# Editing a minibinder against a bacterial DUF4254 domain-containing protein

The target is a bacterial DUF4254 domain-containing protein.

Target sequence: MDKALRIELLRRWLLVVFPSYLRYLSMLDKNRVWLDRFPLDRRTLVQRVLDEETAYCQRLADELEALGEYPELASYPEDAGRLNYLEMAVALQKTVERLEINVRRLSADRAEAAQDQAMAELLEDGIALLQRHIEELKPFALQWSSNASAT

Starting binder sequence: MEFVNKDSLRVWLFLLSLILLRSAVRSGASPEKVAERREFARRYGREVLPSEEEVEAALREAAS

All structures and binding effects here are computed predictions, not experimental findings.

## Candidate 1: S23E

In comparison to the running best, here the starting design, the binder carrying S23E shows a predicted loss of affinity. S23, in binder helix 1, hydrogen-bonds to target Q58 and D62 and sits against A61 and E65. The variant has no reliable bound pose. Glutamate is probably too long for this spot, and it brings a negative charge between two acidic target residues.

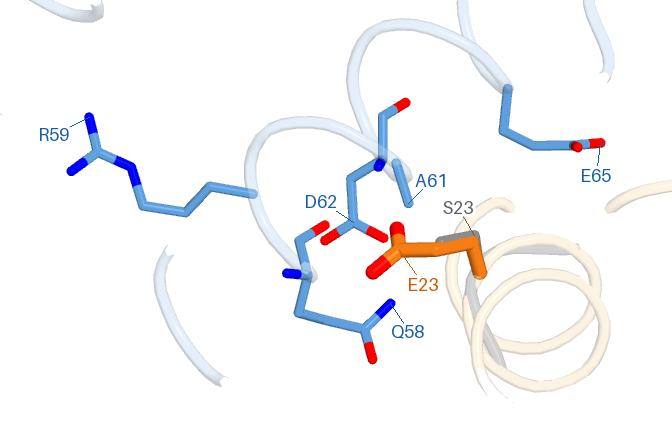
S23E laid onto the earlier pose, with the old side chain gray, the new one orange, and target residues including Q58, D62 and E65 blue. Throughout, dashed lines are the polar contacts of just the one model drawn; only those that persist from model to model count as bonds in the text.

## Candidate 2: F3Y, V4F and R26D

The F3Y, V4F and R26D variant is predicted to bind less strongly than the running best. In the binder's opening loop, F3 rests on target M27 and V4 grazes target K30, while R26 in helix 1 just reaches target Q58 and D62. The variant cannot be placed with confidence. Aspartate may repel target D62, but the loop edits could also be responsible.

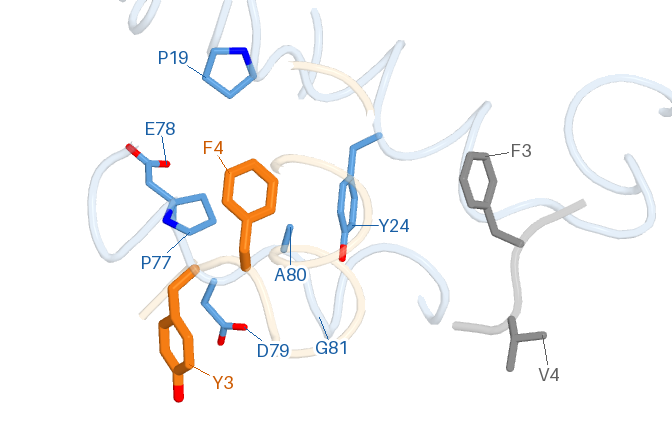
F3Y and V4F laid onto the earlier pose, with target P19, Y24 and P77 through G81.

## Candidate 3: N5T, L20G and R37K

Carrying N5T, L20G and R37K, the binder is impaired in predicted binding relative to the running best. Binder loop residue N5 contacts target L28, and L20 in helix 1 covers target Y70 and P71. R37 in helix 2 forms a salt bridge with target E65 and leans on Y70. No dependable pose emerges. Glycine removes a hydrophobic side chain and tends to destabilize helices, making it a plausible but unproven cause.

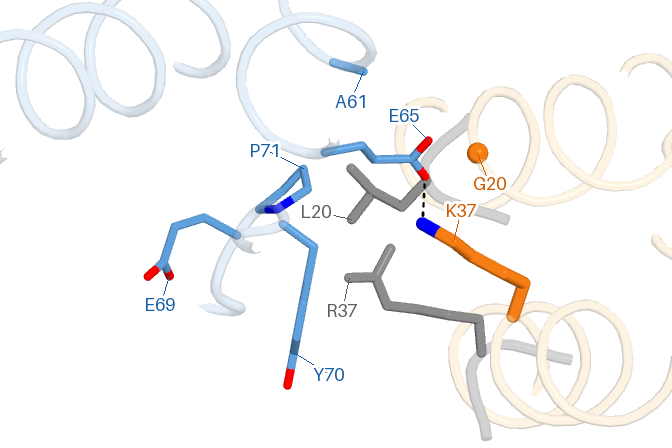
R37K and L20G with target E65, Y70 and P71.

## Candidate 4: W12N

Compared with the running best, the binder carrying W12N shows a gain in predicted affinity. W12, in binder helix 1, lies against target L15, F18 and P19, whereas asparagine contacts target Y76. Binder L13 and L16 now also reach Y76, and binder L20 reaches target L73. Removing the bulky ring may let the helix settle closer to this target loop. W12N is carried forward.

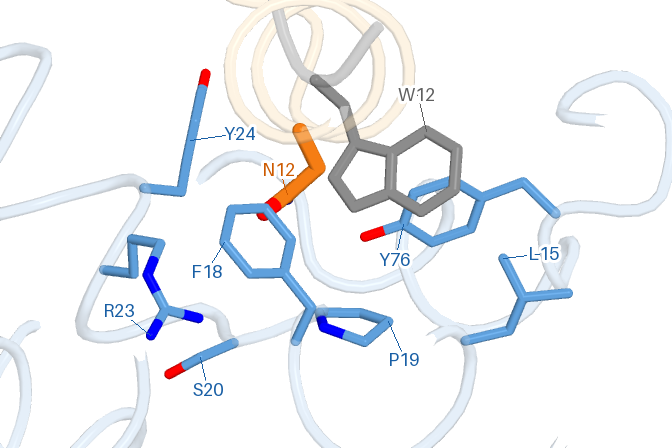
W12N with target L15, F18, P19 and Y76.

## Candidate 5: A24P

The A24P variant is expected to bind far less strongly than the running best. Binder A24 only brushes target E65, so there is little contact to lose, yet the variant has no convincing pose. Proline lacks the backbone NH needed for helical hydrogen bonding and probably distorts helix 1 right beside S23.

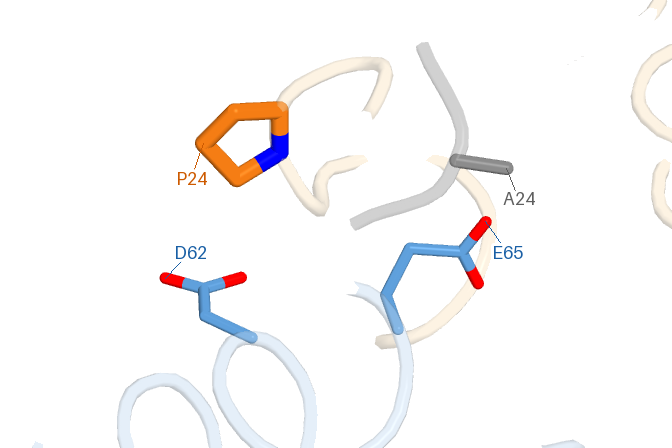
A24P laid onto the earlier pose, with target D62 and E65.

## Candidate 6: L9V and R37E

With L9V and R37E, the binder is greatly impaired in modelled binding relative to the running best. L9, in binder helix 1, touches target Y76, and binder R37 engages target E65 and Y70. The variant's placement is uncertain. Valine shortens the hydrophobic reach, and glutamate puts a like charge opposite E65, so either edit could contribute.

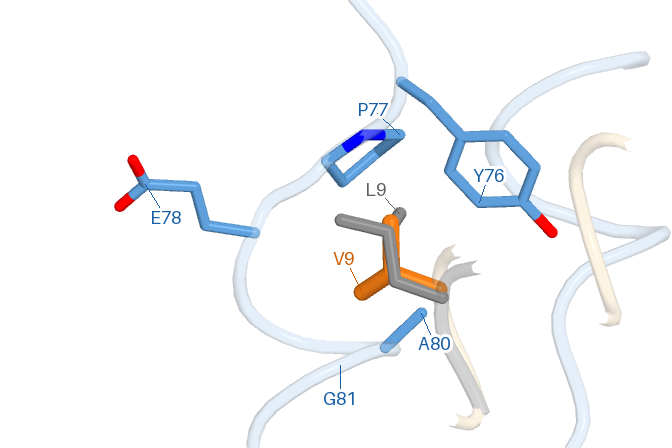
L9V laid onto the earlier pose, with target Y76, P77 and E78.

## Candidate 7: S27K

In comparison to the running best, the binder carrying S27K shows a large predicted loss of affinity. S27, late in binder helix 1, makes only glancing contact with target E65. Lysine might seem a good partner for that acid, but no reliable pose results, and the contacts do not explain why.

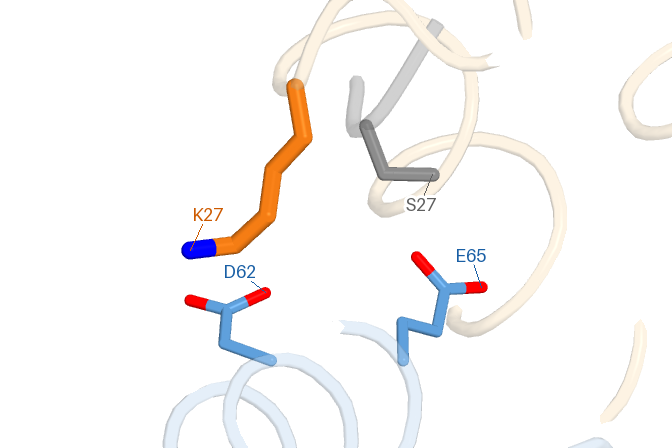
S27K with target D62 and E65.

## Candidate 8: R22Y

It seems from the prediction that the R22Y variant binds far less strongly than the running best. R22, in binder helix 1, lies along target Q58, and the variant finds no clear binding position. A rigid aromatic ring may fit this polar spot less well than a flexible arginine.

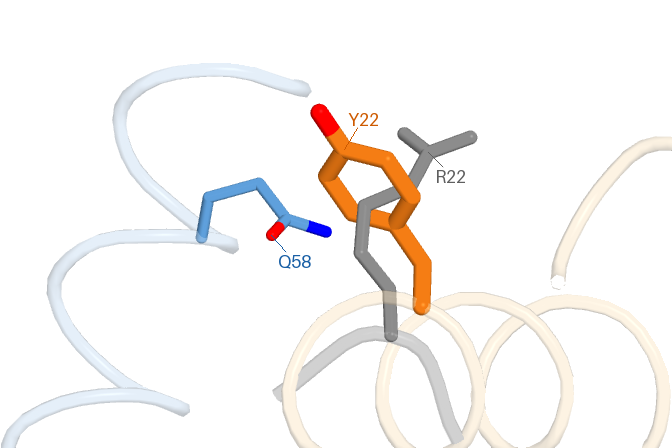
R22Y with target Q58.

## Candidate 9: S8P and L13F

Carrying S8P and L13F, the binder is greatly improved in predicted binding over the running best. S8, at the start of binder helix 1, touches target Y24 and hydrogen-bonds to target N84 and the A80 backbone. Proline gives up those bonds and nestles against target Y24 and M27. Helices generally tolerate proline much better in their first turn than farther along.

Binder F13 keeps the contact with target L73 and trades Y76 for A74. Elsewhere, binder R26 gains a salt bridge with target D62, while binder L16 leaves target Y76. Both edits are carried forward, though this candidate cannot divide the credit.

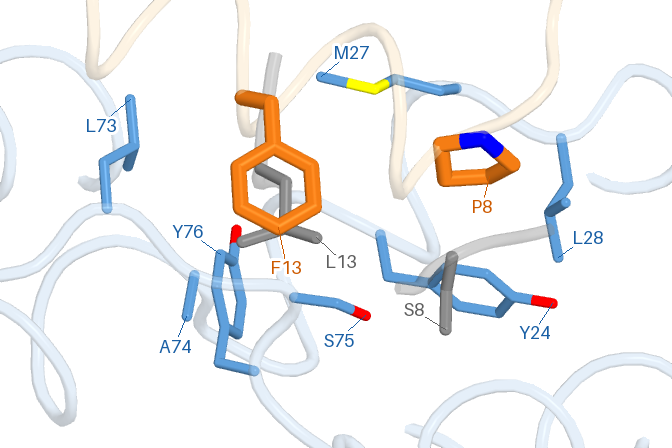
S8P and L13F with target Y24, M27, L73 and A74.

## Candidate 10: F13H, I19V and V34I

Against the running best, the binder carrying F13H, I19V and V34I shows a gain in computed affinity. Histidine stays on target L73 and hydrogen-bonds to the backbone of target A74. Also in helix 1, valine keeps isoleucine's packing and backbone hydrogen bond with target Q58 but loses target F18 and T54. Binder position 34, in helix 2, has no lasting target contact before or after. The source of the gain is unresolved, and all three edits are carried forward.

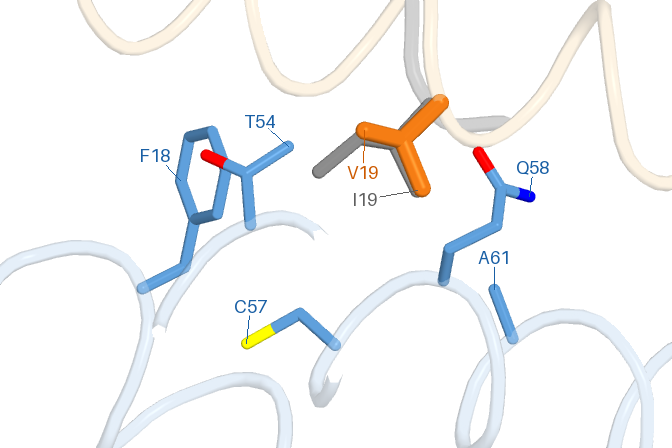
I19V with target F18, T54 and Q58.

## Candidate 11: K6D, P8S and N12S

The K6D, P8S and N12S variant is predicted to bind far less strongly than the running best. Binder loop residue K6 forms a salt bridge with target D29. Binder P8 contacts target Y24, M27 and Y76, and binder N12 contacts target F18 and Y76. The variant has no trustworthy pose, perhaps through both charge repulsion and lost packing.

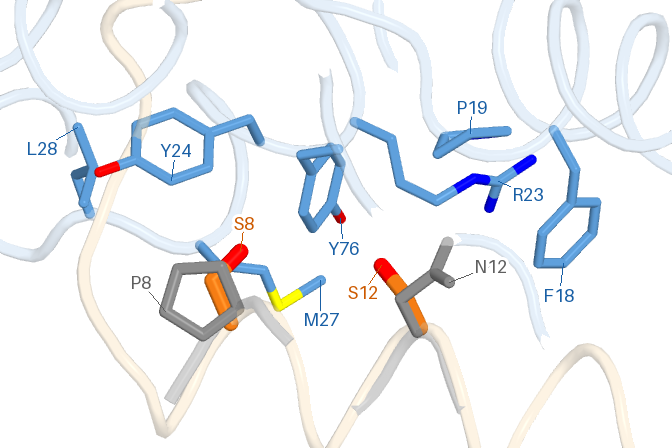
N12S and P8S laid onto the earlier pose, with target F18, Y24, M27 and Y76.

## Candidate 12: L15F and A29Q

Carrying L15F and A29Q, the binder is severely impaired in predicted binding relative to the running best. L15, in binder helix 1, rests on target F18, but phenylalanine meets target R23 instead. In the binder's connecting loop, glutamine packs against and hydrogen-bonds to target E65, which alanine only skims. Binder P8 loses target M27, and binder F40 loses target L73. The new hydrogen bond apparently cannot offset the lost hydrophobic contacts.

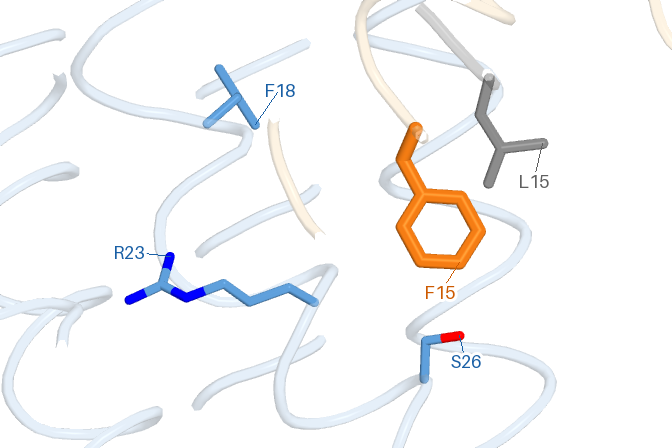
L15F with target F18, R23 and S26.

## Candidate 13: H13L

Compared with the running best, the binder carrying H13L shows a predicted gain in affinity. Restoring the original leucine in helix 1 sacrifices the hydrogen bond to target A74 but extends packing from L73 to A74 and S75. Binder L9 picks up target Y76 as binder P8 releases it, and binder V19 reaches target F18. Nonpolar fit along this target loop seems worth more than histidine's hydrogen bond. H13L is carried forward.

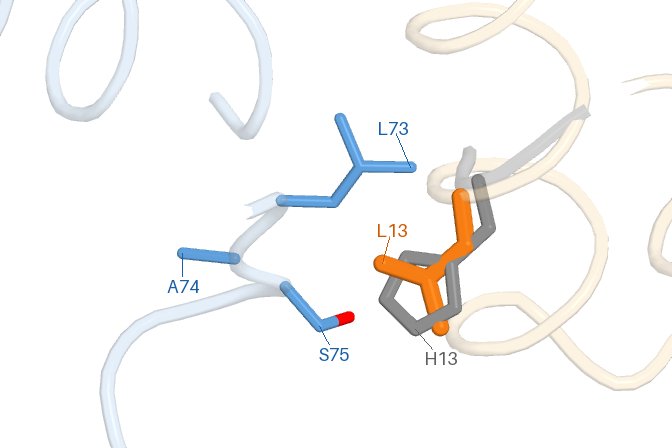
H13L with target L73, A74 and S75.

## Candidate 14: K33E

The K33E variant is expected to bind far less strongly than the running best. K33, in binder helix 2, forms a salt bridge with target E65. With the charge reversed, no credible pose remains, most likely because attraction becomes repulsion.

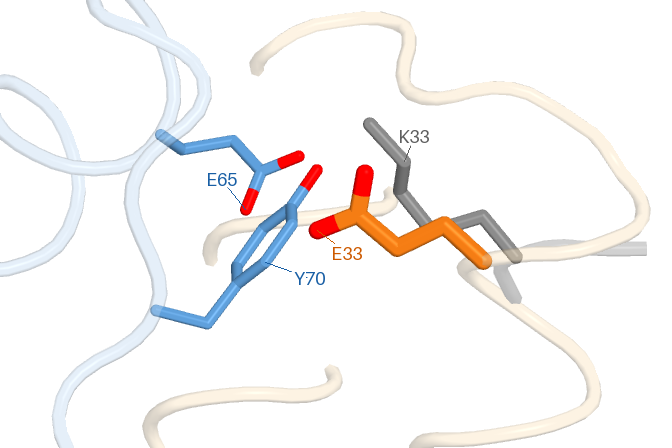
K33E laid onto the earlier pose, with target E65 and Y70.

## Candidate 15: P8S

With P8S, the binder is greatly impaired in computed binding relative to the running best. Binder P8 sits against target Y24 and M27, whereas the serine variant cannot be placed reliably. This single edit shows that proline matters in this design, probably by supplying a compact nonpolar surface and stiffening the start of helix 1.

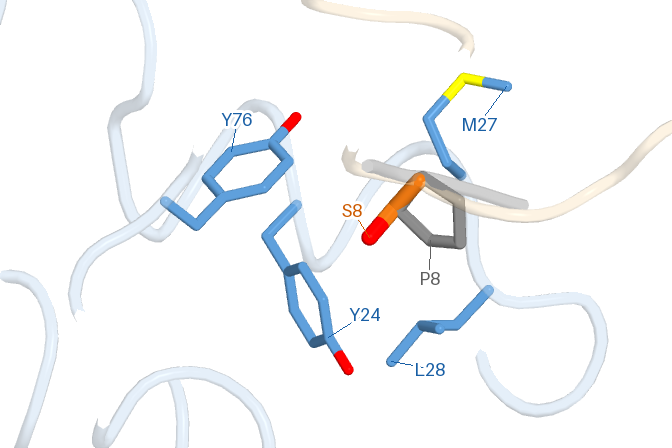
P8S laid onto the earlier pose, with target Y24 and M27.

## Candidate 16: R37E

In comparison to the running best, the binder carrying R37E shows a large loss of predicted affinity. Binder R37 pairs with target E65 and lies on target Y70, while the variant has no well-defined pose. The edit is therefore damaging without L9V. Together with K33E, it suggests that helix 2 needs positive charge facing E65.

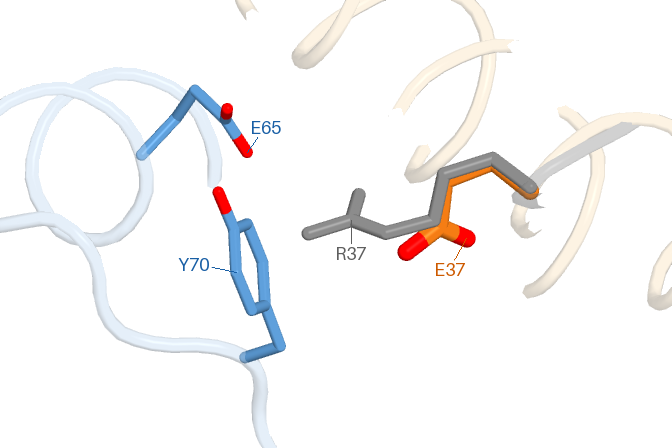
R37E laid onto the earlier pose, with target E65 and Y70.

## Candidate 17: P8K and V19I

It seems from the prediction that the P8K and V19I variant binds far less strongly than the running best. In binder helix 1, P8 contacts target Y24 and M27, and V19 contacts target F18 and Q58. The variant's pose is unresolved. Given the P8S result, losing proline is the likelier cause, but V19I may contribute.

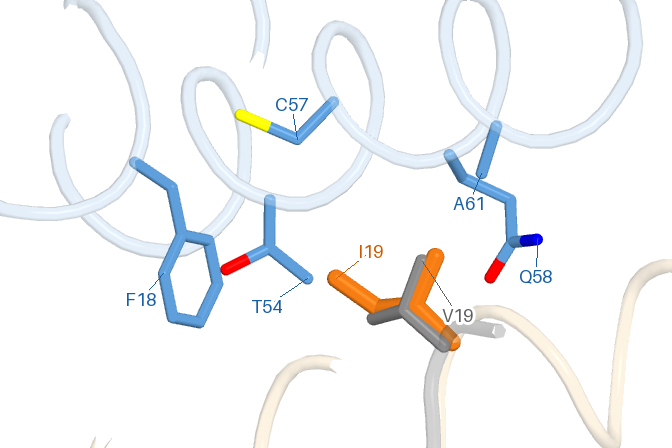
V19I with target F18, T54 and Q58.

## The final design and what this target wants

The overall best is candidate 13, predicted to bind far more strongly than the start and with a confidently modelled interface. Its net edits are S8P, W12N, I19V and V34I.

Final binder sequence: MEFVNKDPLRVNLFLLSLVLLRSAVRSGASPEKIAERREFARRYGREVLPSEEEVEAALREAAS

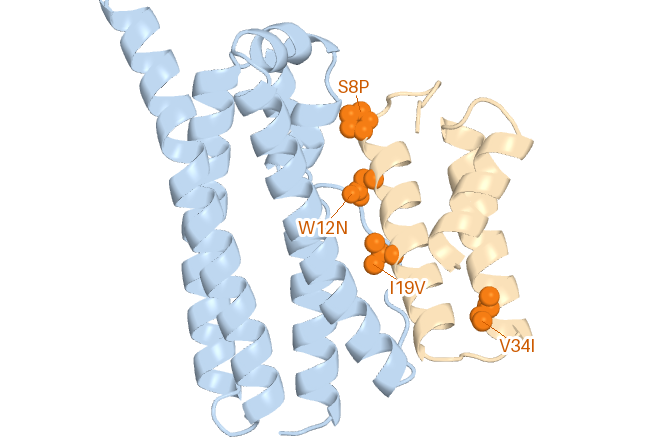
The final complex, with the target pale blue, the binder pale orange and side chains that differ from the start as orange spheres.

The predictions favor a binder helix 1 that opens with proline at position 8, against target Y24 and M27, and continues with an aliphatic face. Binder L9, L13 and L20 cover the target loop from P71 to Y76, while binder L15, L16 and V19 gather around target F18. At binder position 12, the smaller, polar asparagine is preferred to tryptophan.

Farther along, the predictions favor a small hydrogen-bonding side chain, binder S23, beside target Q58 and D62, with flexible basic residues nearby. Binder R22 lies on target Q58, R26 pairs with target D62, and K33 and R37 pair with target E65.

They disfavor acidic side chains facing target D62 or E65, proline at binder position 24, and loss of proline at position 8. Added bulk or positive charge is not automatically helpful, as R22Y and S27K show. Glycine at binder position 20 and phenylalanine at 15 also look risky, although both appear only alongside other edits.